# Designing a nanobody against a viral GroES

How do you grip a surface made largely of acidic side chains, small nonpolar residues and exposed backbone? Carboxylates and peptide groups are comfortable in water, so a binder must replace the hydrogen bonds it takes away. That is the problem at this site on co-chaperonin GroES from an uncultured virus.

Target sequence: MQAINFYLIVEKIKSAPSVVGGLELTESQNKDVRYLKGKVVSVGSEVIGICEDDIVWYDKHAGNGIDIDNKLYKVIKNTDVVIVE

Starting nanobody (VHH): DVQLQASGGGSVQAGGSLRLSCVASQNISDFRSVGWYRQVPGSQRERVALINGDIIRYAGSVEGRFTISRDNAKNSIYLQMNNLKPEDSAVYYCRARGPGDYWGQGTQVTVSS

Numbering runs sequentially along each chain, not by an antibody scheme. All structures and effects here are computed rather than measured, and real binding may differ. Each design is built on and compared with the best so far, called the reference.

At the start, binder R32 hydrogen bonds to the backbone of target V43, G44 and V47, while binder L50, N52, I55 and R57 surround target C51. Binder R47 and R57 form salt bridges with target D54, as do R95 and R97 with target D53, which also accepts a hydrogen bond from binder Y37.

## The binder's CDRs along the target loop

With I55Y/R97N, predicted affinity increases over the starting design. In CDR2, I55 lay against target G49 and C51, whereas the larger tyrosine covers I48 and G49. In CDR3, R97 gives up its salt bridge to target D53 and its hydrogen bond to the V41 backbone, leaving an asparagine that only grazes Q2 and E52. A flat ring may suit the exposed glycine, but neither edit is tested alone. Both go into the new reference.

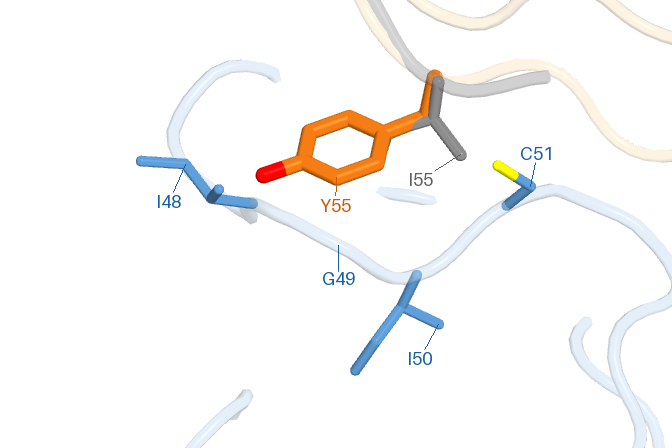
I55Y beside target I48, G49 and C51, with the old side chain gray, the new one orange and target residues blue. Here and below, any dashes link polar atoms that lie close in one sampled model; the text follows the consensus of the predictions, so the two can differ.

S33D/N52V/Y55A gets flagged for a steep drop in predicted affinity, with no reliable bound arrangement. In the reference, binder S33 and N52 both hydrogen bond to target E52. Aspartate would face that carboxylate with a like charge, valine has no side-chain donor, and alanine removes the ring over target I48 and G49. Any of these could contribute.

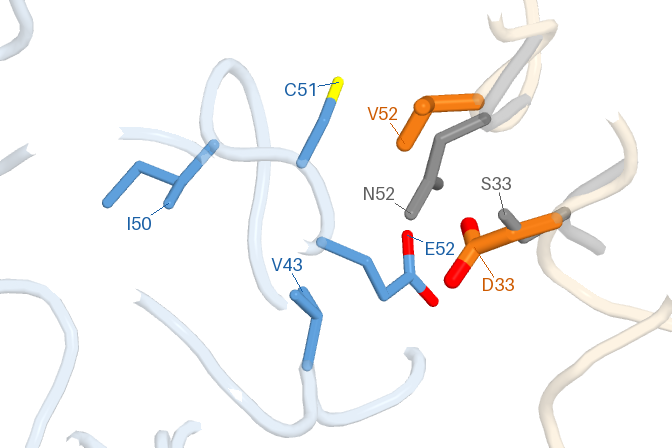
N52V and S33D, overlaid on the reference pose, near target V43, C51 and E52.

For Y55P/R57K, predicted binding heads sharply downward, and the complex is no longer placed with confidence. Binder R57 bridges the target's G49 backbone and D54 carboxylate while resting on C51. Lysine keeps the charge but lacks the broad guanidinium group that probably makes this possible. Proline also removes the aromatic contact and may strain CDR2.

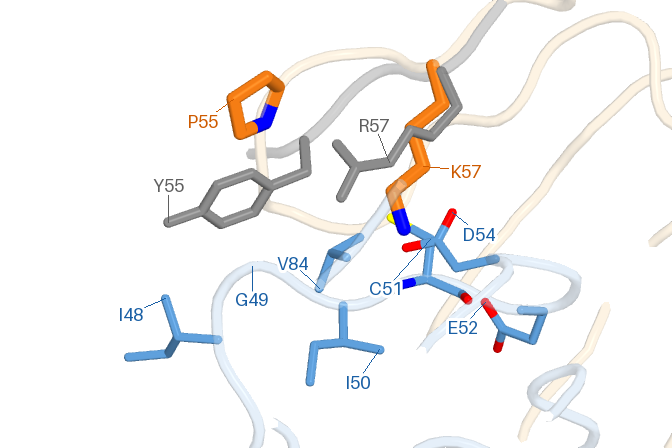
R57K and Y55P, overlaid on the reference pose, near target G49, C51 and D54.

In the R32H/R57G variant, predicted recognition is far poorer than in the reference, and no dependable pose emerges. Binder R32, in CDR1, now hydrogen bonds to the backbone of target S45 and V47 in the reference, a reach histidine may not match. Glycine strips away the entire side chain linking target G49 and D54.

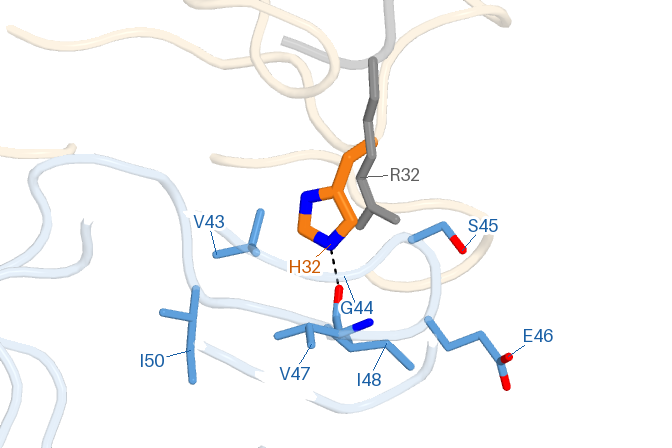
R32H beside target G44, S45 and V47.

Following R32Q/S33Y, expected affinity falls heavily, again without a trustworthy complex. Glutamine can donate hydrogen bonds, but it is shorter than R32 and neutral. Tyrosine keeps a hydroxyl, though much farther out than the one S33 offers target E52, so crowding is plausible.

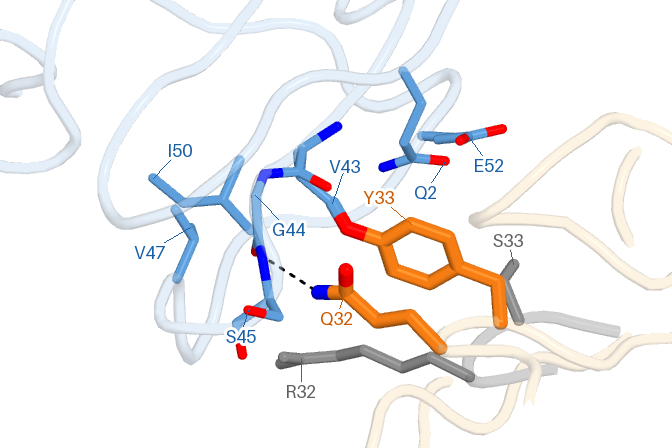
R32Q and S33Y near target S45, V47 and E52.

## Around target C51 and E52

L50S/N97S/G100T is marked down in predicted affinity, though it still has a defined pose. Binder S97 gains a hydrogen bond to target E52, and Y55 gains one to the G49 backbone. However, S50 loses the leucine's contact with target C51, and T100 finds no stable partner where glycine brushed Q2. Binder N52 and R32 also lose hydrogen bonds to target E52 and S45 respectively, and Y37 loses its packing on D53. The new polar contacts apparently do not repay these losses.

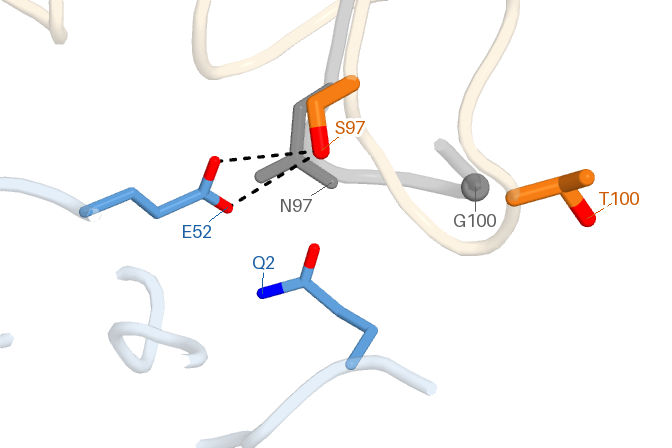
N97S and G100T near target Q2 and E52.

With S33D/N52R/R57K, the predicted direction is steeply downward, and the binding mode becomes uncertain. Arginine at 52 could in principle pair with target E52. It arrives, though, with an aspartate replacing that glutamate's serine partner and a lysine replacing the bridge between target G49 and D54, so its own effect is hidden.

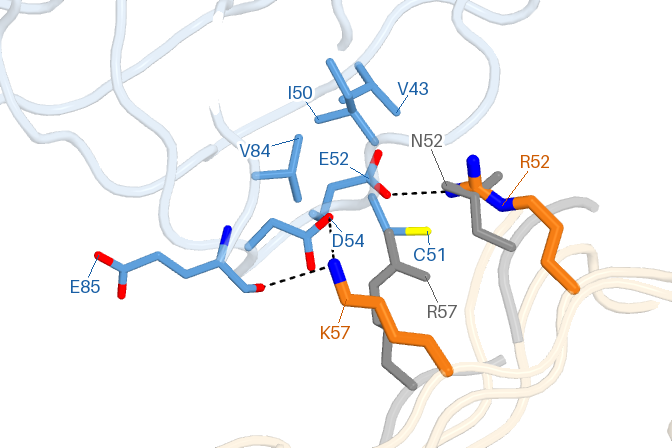
N52R and R57K near target C51, E52 and D54.

The L50E/N97G variant is predicted to recognize the target much less well, and it finds no convincing pose. Binder N97 made only glancing contacts, so suspicion falls more on glutamate, which replaces a nonpolar contact on target C51 with a negative charge near an acidic stretch. Extra CDR3 flexibility from glycine could also matter.

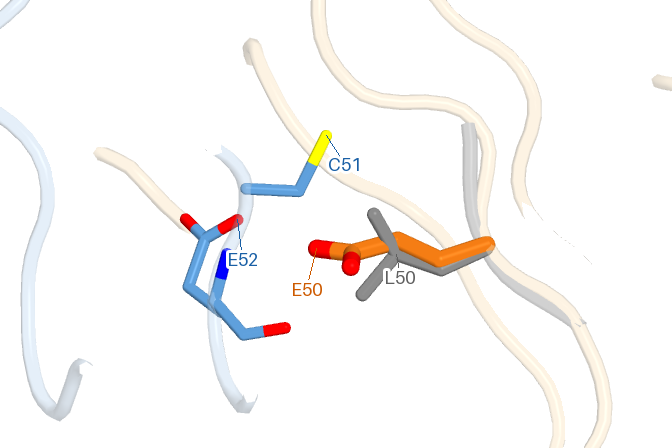
L50E, overlaid on the reference pose, beside target C51 and E52.

## Binder position 52 and its neighbors

Following N52R/Y55S/N97R, computed affinity increases. Where asparagine touched target C51 and hydrogen bonded to E52, R52 forms a salt bridge with E52, lies against V43 and C51, and hydrogen bonds to the backbone of G44 and V47. It seems to take over from binder R32, which loses its backbone hydrogen bonds. S55 only skims target G49 and C51, while R97 regains the D53 salt bridge.

Arginine's length and spread of donors look well suited to joining a carboxylate to loop backbone, although the credit cannot be divided. This result also suggests that N52R alone does not explain the earlier collapse. All three edits enter the reference.

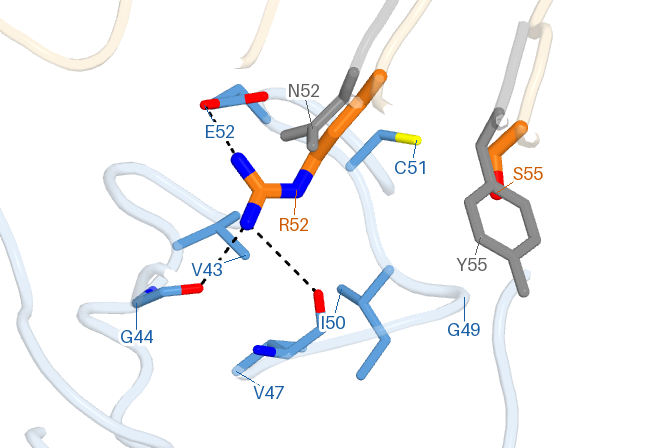
N52R and Y55S near target V43, G44, V47, C51 and E52.

S33P/R52I/R97Q is flagged as much weaker in the prediction, with no settled docking. Proline and isoleucine cannot supply the hydrogen bond and salt bridge that binder S33 and R52 make with target E52, and isoleucine cannot donate to the loop backbone either. Glutamine removes the charge that paired with target D53.

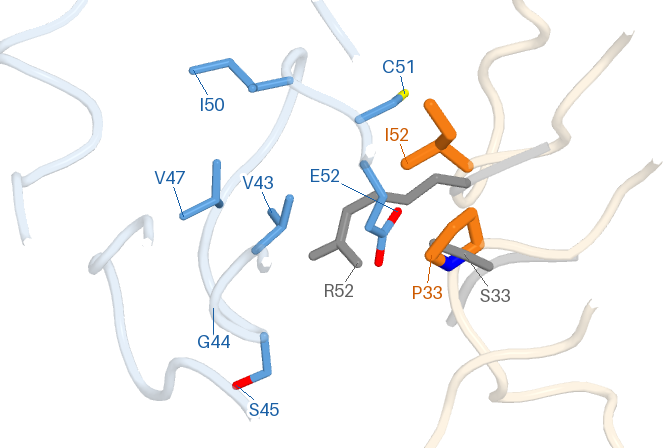
R52I and S33P, overlaid on the reference pose, near target G44, V47 and E52.

For R97N/G98T/P99Q, predicted binding moves upward. Binder N97 trades the salt bridge with target D53 for a hydrogen bond to Q2, which T98 and Q99 only brush. Elsewhere, binder R52 adds a hydrogen bond to the target's V43 backbone, and both R52 and R95 settle against E52. The altered CDR3 may let these arginines seat better, with R95 still covering D53. The three edits are carried forward as the reference.

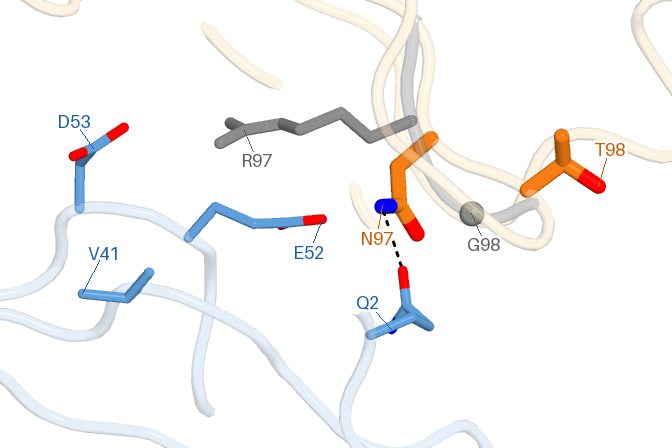
R97N and G98T near target Q2, E52 and D53.

In the R52N/R57K variant, modelled recognition is far poorer, and the pose is unreliable. Asparagine at 52 served in earlier references, but it offered neither the arginine's salt bridge to target E52 nor its reach to the loop backbone. Lysine at 57 may simultaneously loosen the hold on target G49 and D54.

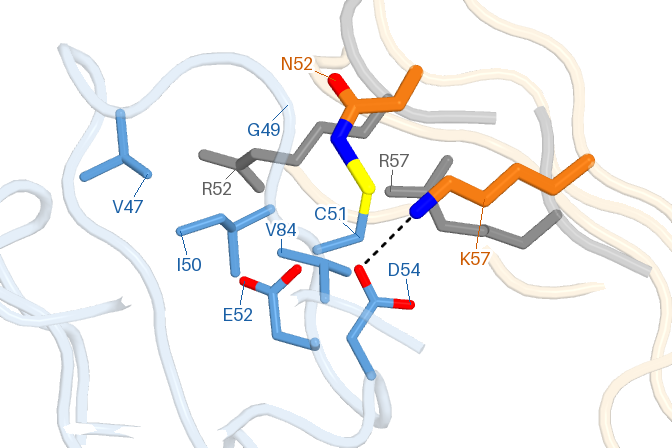
R52N and R57K near target V47, G49, E52 and D54.

## CDR3 and the acidic patch

Predicted affinity decreases sharply with R57P/R95S/T98K, leaving no credible complex. The first two edits remove salt bridges to target D54 and D53. A lysine at 98, where threonine merely grazed target Q2, evidently cannot make up for them, suggesting that the placement of positive charge matters.

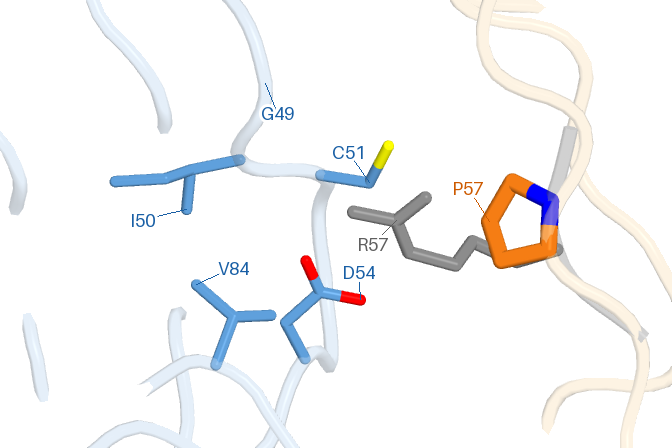
R57P, overlaid on the reference pose, near target G49, C51 and D54.

L50S/R52V/R95K is marked far down in expected affinity, and its position on the target is unresolved. Serine gives up the nonpolar contact with target C51, and valine forfeits the arginine's bonds to E52 and the loop. Lysine might still pair with target D53, but this design cannot tell us.

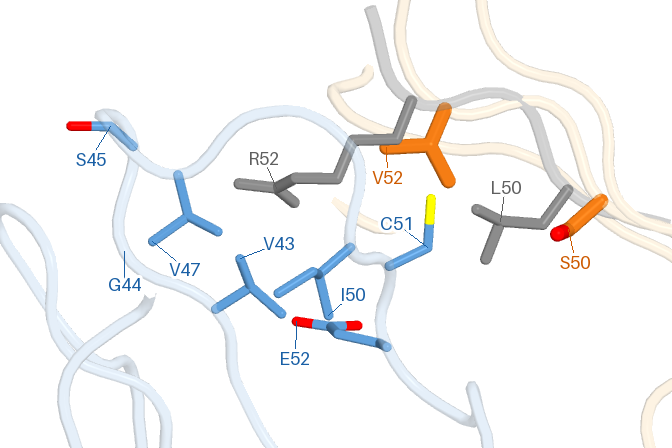
R52V and L50S near target V43, C51 and E52.

With S55G/Q99L/G100D, predicted binding turns steeply downward, although a pose remains. The replaced residues had only light contacts. G55 and D100 now have no lasting ones, and L99 still brushes target Q2. Binder R95 switches its salt bridge from target D53 to E52, and binder D101 no longer sits near the like-charged E52. The switch may be costly, but the contacts do not fully explain so large a drop.

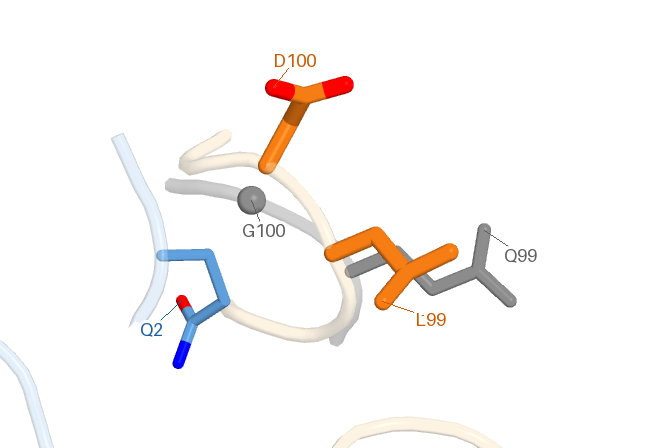
Q99L and G100D near target Q2.

The S55D/G100V variant has poorer predicted recognition than the reference. Binder D55 gains a hydrogen bond to the target's G49 backbone and contact with C51, and R57 gains packing on D54, while V100 loses glycine's light touch on Q2. Binder R52 loses its packing on target E52, D101 again moves away from E52, and R95 again abandons D53 for E52. Replacing G100 may reshape CDR3 enough to redirect R95, though neither design isolates this.

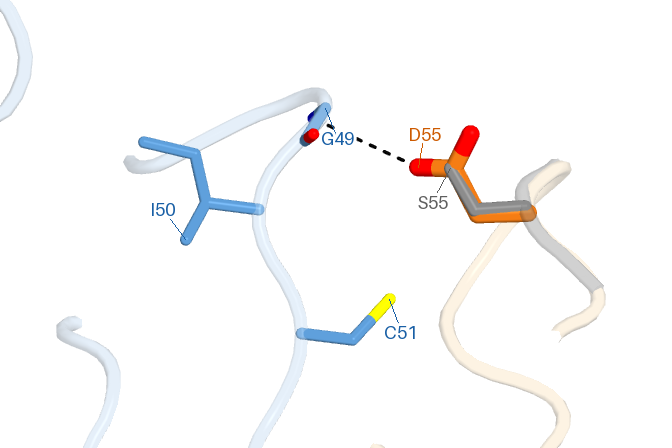
S55D beside target G49, I50 and C51.

## What this target wants

The best design is the reference established by R97N/G98T/P99Q. Relative to the start it carries N52R/I55S/R97N/G98T/P99Q, and it is predicted to bind far better, with a confidently modelled interface.

Final sequence: DVQLQASGGGSVQAGGSLRLSCVASQNISDFRSVGWYRQVPGSQRERVALIRGDSIRYAGSVEGRFTISRDNAKNSIYLQMNNLKPEDSAVYYCRANTQGDYWGQGTQVTVSS

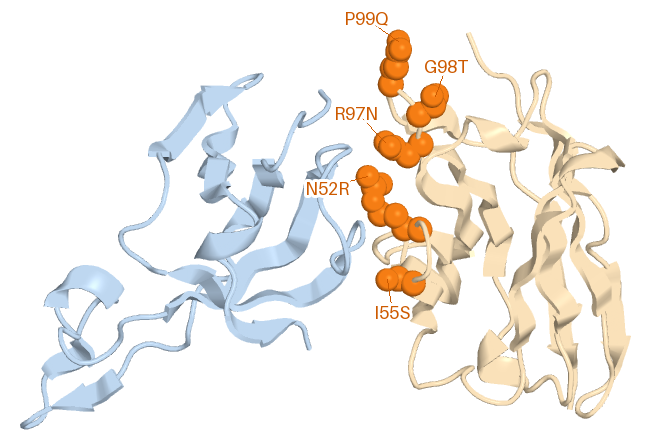
The final complex, with the target pale blue, the binder pale orange and side chains that differ from the start as orange spheres.

The predictions favor arginines placed against the target's acidic run. Binder R52 joins target E52 to the V43 and G44 backbone, R57 joins D54 to the G49 backbone, and R95 pairs with D53. Framework R47 and Y37, never edited, support target D54 and D53. Around them, the favored arrangement keeps a small hydrogen bond donor at binder 33 for target E52, a nonpolar leucine at 50 for C51, and R32 against S45.

Binder positions 55 and 97 look more flexible. Tyrosine and serine at 55 both appear in improved designs, as do asparagine and arginine at 97, so an extra salt bridge is not automatically a gain.

The predictions argue against replacing R57, even with lysine, against acidic residues at binder 33 or 50, and against giving up R52, R95 or G100. These warnings all come from combined edits, so the blame on any single position remains an inference.